Side-chain replacements in a minibinder for a Pyramidobacter DUF4878 protein

A tyrosine on one of the target's helices was the landmark of this site, with several side chains of the starting binder gathered around it. The target was a DUF4878 domain-containing protein from Pyramidobacter, and the binder was an 86-residue miniprotein. All structures and outcomes described here were predicted, and none was measured.

Target sequence: MKKLMALFIVMLCARSASATEIRTKALTVVFPETWDAAVRADDSVTLTAANKKTVITLTAQAVASAREKADLDPQTVAGYLAEQLREGGAQTSAVSAAADGSCSFTVAGKDSRSQTETKSRFRFAIENGAWFVTQIVKDGDTPETERILSSLRYH

Starting binder: GKITRLGEDEELEYPPNPLLREVLVEIIKRMLNEVEEKLKNKDYKDLKKLLWYGILIKGLYRQYGIVNKEIKRRIEKVREELRKIQ

A model of the two together, with the target as the first chain:
Amino acid sequence: MKKLMALFIVMLCARSASATEIRTKALTVVFPETWDAAVRADDSVTLTAANKKTVITLTAQAVASAREKADLDPQTVAGYLAEQLREGGAQTSAVSAAADGSCSFTVAGKDSRSQTETKSRFRFAIENGAWFVTQIVKDGDTPETERILSSLRYH
Amino acid sequence: GKITRLGEDEELEYPPNPLLREVLVEIIKRMLNEVEEKLKNKDYKDLKKLLWYGILIKGLYRQYGIVNKEIKRRIEKVREELRKIQ
Repeated sequence: MKKLMALFIVMLCARSASATEIRTKALTVVFPETWDAAVRADDSVTLTAANKKTVITLTAQAVASAREKADLDPQTVAGYLAEQLREGGAQTSAVSAAADGSCSFTVAGKDSRSQTETKSRFRFAIENGAWFVTQIVKDGDTPETERILSSLRYH
Repeated sequence: GKITRLGEDEELEYPPNPLLREVLVEIIKRMLNEVEEKLKNKDYKDLKKLLWYGILIKGLYRQYGIVNKEIKRRIEKVREELRKIQ
């Protein structure tokens, strides 16, 4: 008695995407070759999409002392900044807290350069117990942006 | 795309939200004024707030690519003094 094995040949069309990696003291990020990057020496990275509309800014600051570790709180920082932005005339969402302890809000407005509607998402988190991180994503509610953010590794 | 290494005093070509740049500068100035006043008077009743102000001010200054030598000098001095009292 012979068993007929059905071979599932799943032809995965793996698309070879050209990607660039940047590594700083605090982080590593991978992004498509079509994006531009600006790195400032202290672990600030700005990624600009080819269309110049989507911009991702990443900043990480070491949380060095036990007092800073105990006292820094993404929700407090997000709440404070959102309130200050509102007092300055910006339109912000409520602060959202995620299960991982990160906090985010959005800011709506117009890009003064293009006079088009823009939306930026601010995210604050503590990563690896060592980094206070800020992520700002301008006009980036796209799968490509999510893939870039998912590549982030904090050291 | 191109990868550019910016110096401390170079502006970002495409800041993430240029509309908010002036508002953020005013926020930074208000926070600096408060921290500087508390340091001058040695008023550390709310040291927790002063410490996270130092973190937030530097982050905002960097992330929006603000280039202002006076604000940079004030941030550096405040951060140095806050380190001494931890």

The binder's strand paired with the target's backbone at Ala37 and Val39. Its second helix lay across the target's sheet near Gln61 and against the helix carrying that tyrosine, Tyr80. Each mutant was made from the current lead, initially this design, and compared with it.

The first replacement was I55N. In the binder's second helix, Ile55 had rested against target Gln61, Leu72 and Phe132. The change was computed to be unfavorable. Asparagine only grazed Gln61 and Leu72, and the backbone hydrogen bond to Gln61 disappeared. A polar amide was probably a poor match for this largely nonpolar patch.

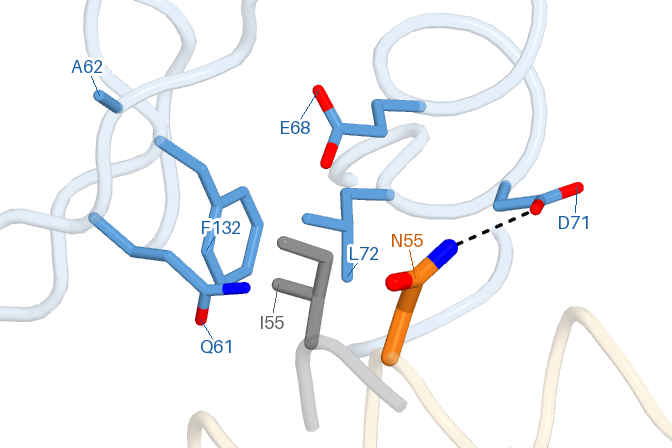
I55N is shown with the old side chain in gray, the new one in orange, and target residues including Gln61, Leu72 and Phe132 in blue. These views use one predicted model apiece and draw its polar contacts as dashes; the text counts only contacts that most of the models share.

The next mutant combined E13W, L47Q and L56F. Binder Glu13 had no lasting partner, Leu47 lay against target Arg67, and Leu56 met target Val77 and Tyr80. The set was expected to hurt. Neither Trp13 nor Gln47 settled on the target, while Phe56 kept only Val77. Lost packing may have been the cause, but no single replacement could be blamed.

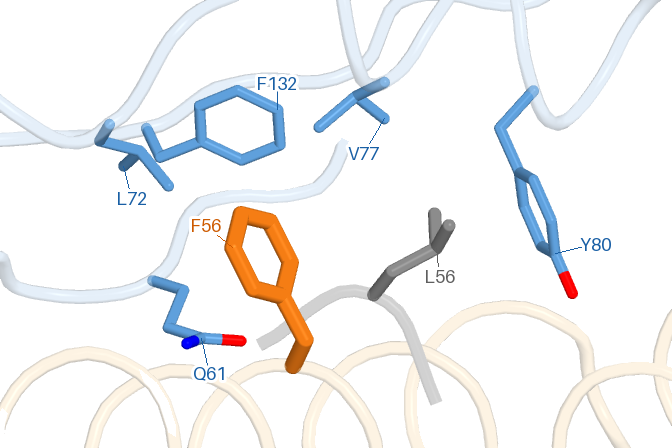
L56F is shown beside target Leu72, Val77 and Tyr80.

K2N altered the binder's strand, where the backbone of Lys2 hydrogen-bonded to target Asp36 and Ala37. It was computed to be neutral. Asparagine preserved those bonds, presumably because they did not depend on the side chain.

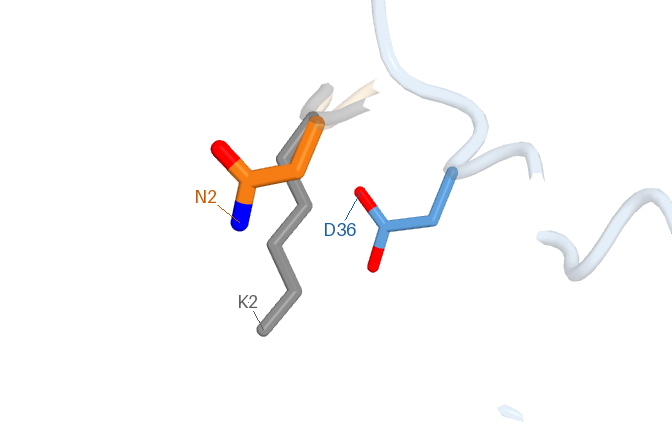
K2N is shown next to target Asp36.

K2Y, L6Y and R62Y came together. Binder Lys2 and Leu6 paired with the target's strand, Leu6 also touched target Ala38 and Arg40, and binder Arg62 sat close to the like charge of Arg40. The combination was expected to make little difference. Tyr2 kept the pairing, Tyr6 retained Ala38 and added a backbone bond to target Ala41, and Tyr62 reached target Asp42. Binder Gly7 and Glu10 lost their bonds to Arg40, perhaps offsetting any relief from repulsion.

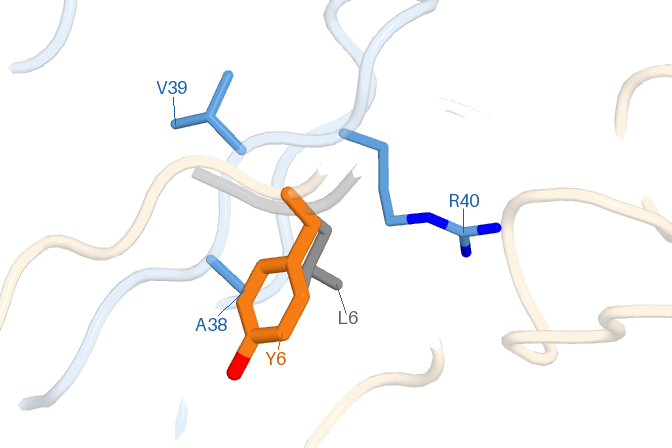
L6Y is shown with target Ala38, Val39 and Arg40.

L56I reshaped the binder leucine that touched target Val77 and Tyr80. The computed effect was neutral. Isoleucine kept Val77 and gave up Tyr80, as phenylalanine had, suggesting that this loss alone did not explain the earlier setback.

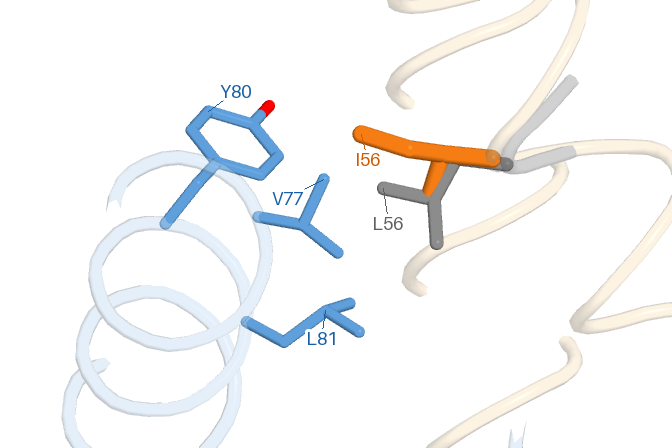
L56I is shown near target Val77, Tyr80 and Leu81.

G59T added a side chain in the binder's second helix, where Gly59 had only brushed target Thr59 and Gln61. It was computed to be favorable, and this mutant became the current lead. The new threonine hydrogen-bonded to target Gln61 and packed against Phe132. Its hydroxyl and methyl groups apparently suited a gap with both polar and nonpolar walls, outweighing contacts lost at target Arg67.

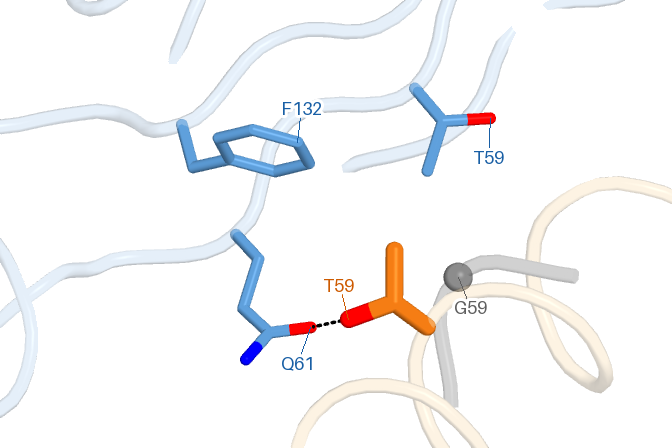
G59T is shown among target Thr59, Gln61 and Phe132.

L6K returned to the strand leucine that leaned on target Ala38 and Arg40. This replacement was expected to hurt. Lysine maintained the backbone pairing with target Val39 but lost the packing. Since uncharged tyrosine had been tolerated in a combined mutant, a positive charge near Arg40 was a plausible culprit.

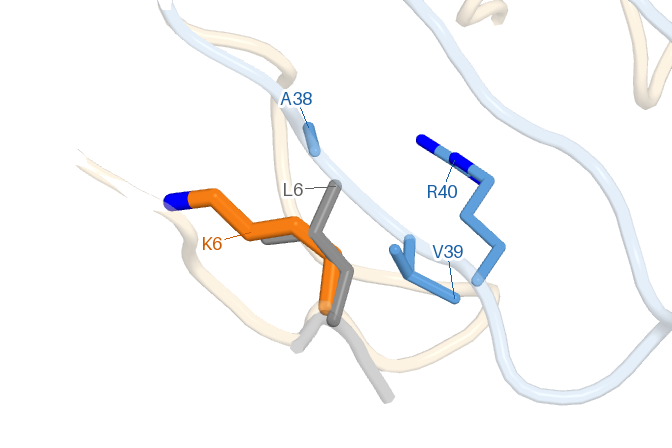
L6K is shown alongside target Ala38, Val39 and Arg40.

Another mutant carried L19D, L20M and Q63T. In a binder loop, Leu19 had touched target Lys110, and Leu20 target Val107 and Phe122; in the second helix, Gln63 had bonded to target Thr134. Together they were computed to be neutral. Asp19 hydrogen-bonded to target Asp111 and Ser112, Met20 added target Leu85, and Thr63 bonded to target Thr59. Meanwhile the binder's own Thr59 left target Phe132, so gains and losses may have balanced.

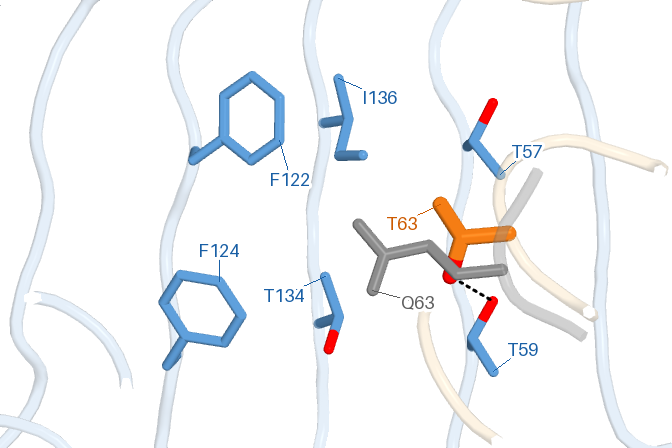
Q63T is shown with target Thr57, Thr59, Thr134 and Ile136.

Q63K changed only that glutamine, the partner of target Thr134. It was computed to be unfavorable. Lysine lay against target Thr57 and Thr59 without hydrogen bonding, and binder Asn17 lost its bond to target Ser120. Holding an unpaired charge against this uncharged part of the sheet was probably costly.

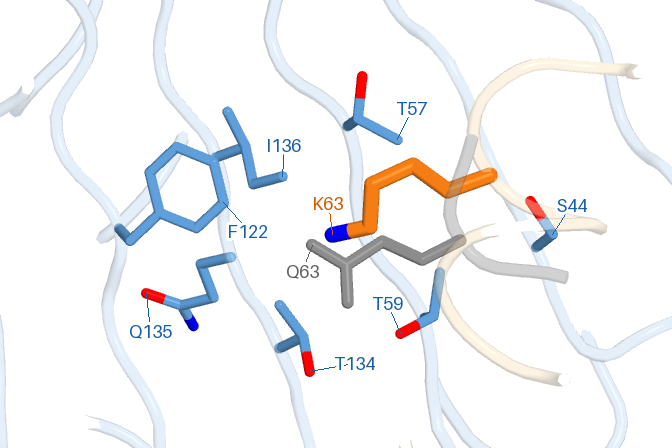
Q63K is shown near target Thr57, Thr59 and Thr134.

W52I replaced a tryptophan in the binder's second helix that touched target Asp71, Thr76 and Tyr80 and bonded to the Asp71 backbone. It was expected to help, and it joined G59T in the current lead. Isoleucine nestled among target Leu72, Thr76, Val77 and Tyr80, and binder Leu47 regained target Arg67. A compact aliphatic group seemed to fit this nonpolar surface better, even though other binder residues lost contact with Tyr80.

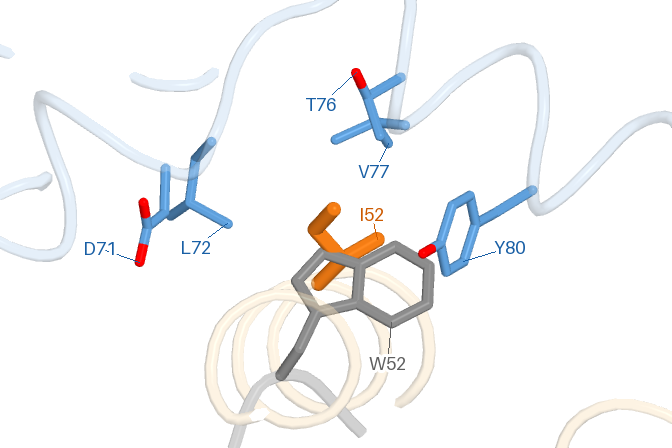
W52I is shown among target Asp71, Leu72, Thr76, Val77 and Tyr80.

R5V exchanged a binder strand arginine that only skimmed target Val39 and Asp42. It was expected neither to help nor to hurt. Valine hardly reached Val39, so this side chain probably contributed little.

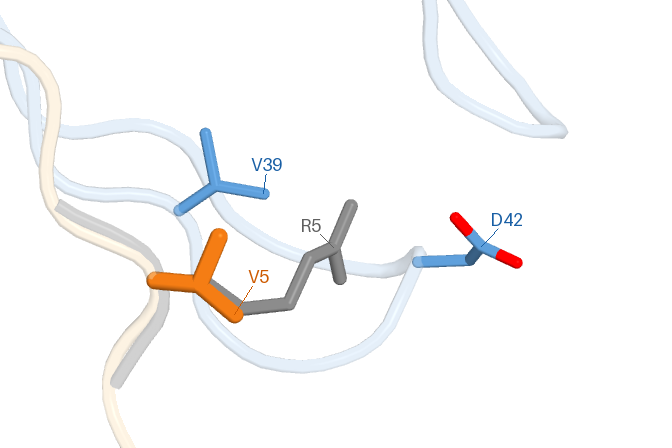
R5V is shown beside target Val39 and Asp42.

R5W, L12N and Q63V followed. Binder Arg5 was peripheral, Leu12 rested on target Thr46, and Gln63 now hydrogen-bonded to target Thr57, Thr59 and Thr134. The computed outcome was essentially unchanged. Trp5 packed against target Val39, Asn12 made only faint contact, and Val63 touched target Thr57 and Ile136. Position 63 thus appeared to accept uncharged alternatives, although accompanying replacements could have masked a cost.

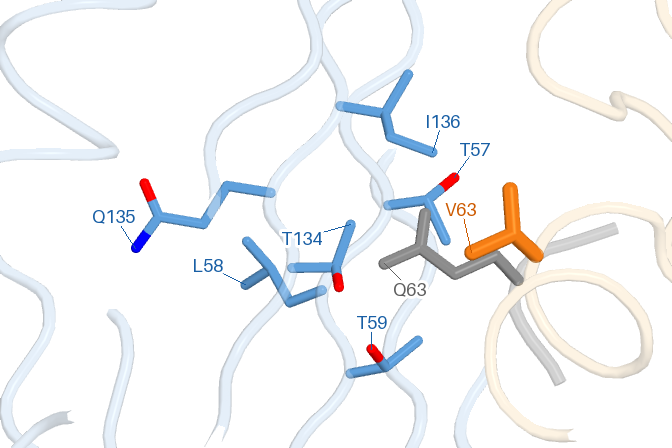
Q63V is shown with target Thr57, Thr59, Thr134 and Ile136.

G1T, D46R and K58Y were tried as a group. Binder Gly1 had a backbone bond to target Glu33, Asp46 had no stable contact, and Lys58 lay on target Gln61. This mutant was computed to be neutral. Thr1 added bonds to target Thr20 and Trp35, Arg46 grazed target Tyr80, and Tyr58 bonded to target Asp43. Contacts lost by binder Leu20, Ile52 and Gln63 may have cancelled these additions.

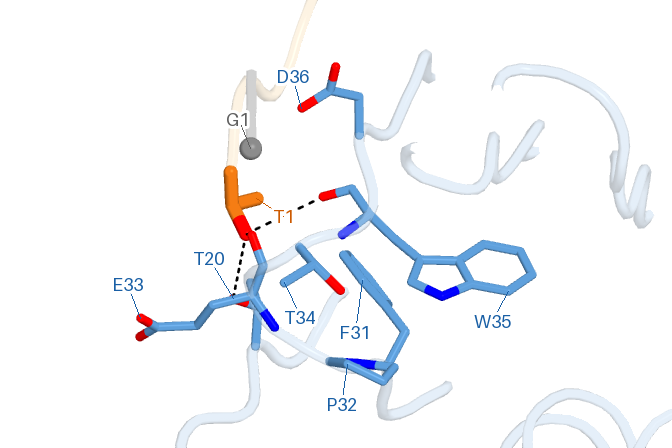
G1T is shown near target Thr20, Glu33 and Trp35.

P16D replaced a binder loop proline that sat against target Val55. It was expected to hurt. Aspartate lost that contact and only approached target Asp111, Arg113 and Lys138. The proline ring had likely both stiffened the loop and supplied nonpolar surface.

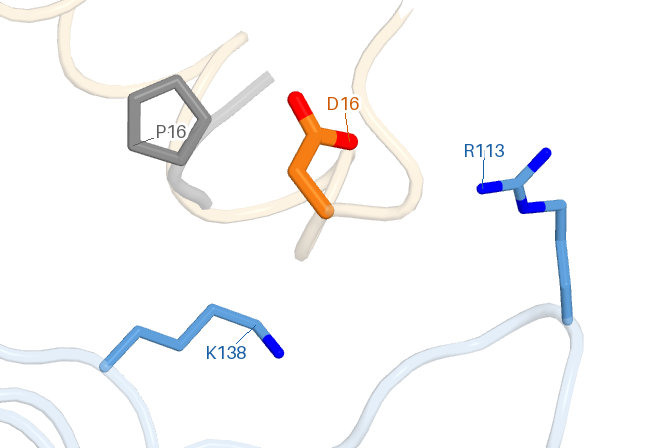
P16D is shown near target Arg113 and Lys138, with the old binder laid onto the new pose.

Q86R changed the binder's C-terminal glutamine, which hydrogen-bonded to target Ser65 and touched Glu68. The result was computed to be unfavorable. Arginine traded these contacts for a backbone bond to target Arg67, from which binder Leu47 withdrew. Repulsion between the arginines may have contributed.

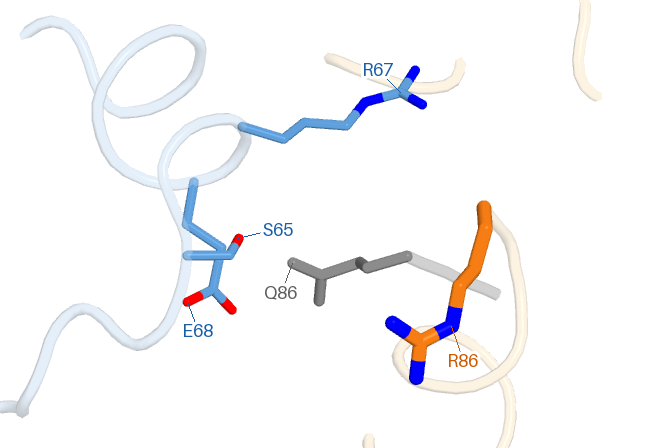
Q86R is shown beside target Ser65, Arg67 and Glu68.

R5V, L20S and L24I were then combined. Binder Arg5 had skimmed target Val39 and Asp42, Leu20 had packed against target Phe122, and Leu24, in the first helix, had scarcely reached target Leu85. The mutant was computed to be favorable and became the current lead. The new side chains made only glancing contacts, but the pose shifted: binder Ile3 met target Ile22, and the backbones of binder Leu6 and Tyr14 bonded to target Ala41 and Arg113, respectively. The benefit may have come from this repositioning, which the local contacts did not explain. R5V alone had been neutral, and neither of the other replacements was isolated.

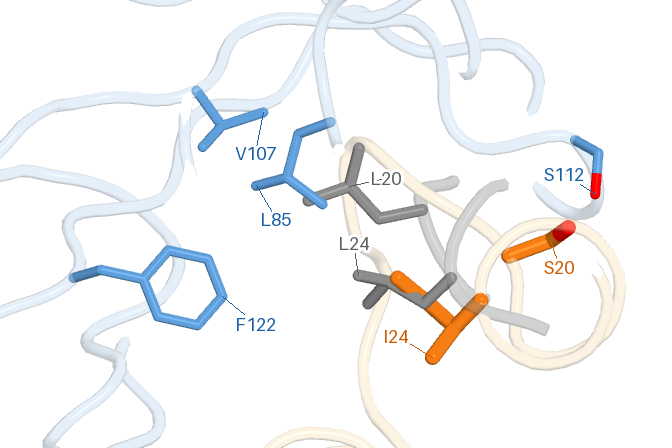
L20S and L24I are shown with target Leu85, Val107, Ser112 and Phe122.

That mutant was the best design overall, carrying R5V, L20S, L24I, W52I and G59T. It ranked far above the start in the predictions, and its interface was modelled with confidence.

Final binder: GKITVLGEDEELEYPPNPLSREVIVEIIKRMLNEVEEKLKNKDYKDLKKLLIYGILIKTLYRQYGIVNKEIKRRIEKVREELRKIQ

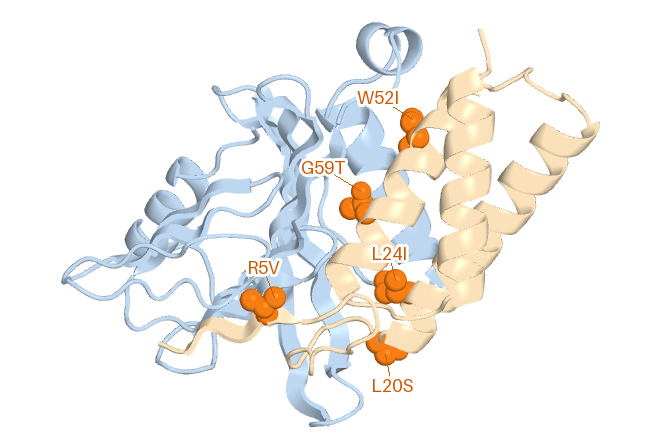
The final complex is shown with the target in pale blue, the binder in pale orange, and side chains that differ from the start as orange spheres.

The predictions favored a binder anchored by its second helix. In the final model, compact Ile52 fitted against target Leu72, Val77 and Tyr80, and nonpolar Ile55, Leu56 and Leu60 extended the packing. Binder Thr59 offered target Gln61 a hydrogen bond while packing on the sheet, now at Val133, and uncharged Gln63 bonded to target Thr59 and Gln135. The binder's strand supplied another anchor through backbone pairing from target Ala37 to Ala41, tolerating varied side chains at positions 2 and 5.

The predictions also favored keeping binder Pro16 and Gln86, whereas position 20 did not need a large hydrophobic group in the shifted pose. They disfavored a polar amide at position 55 and positive charge at position 6 near target Arg40, at position 63 against the sheet, or at position 86 near target Arg67.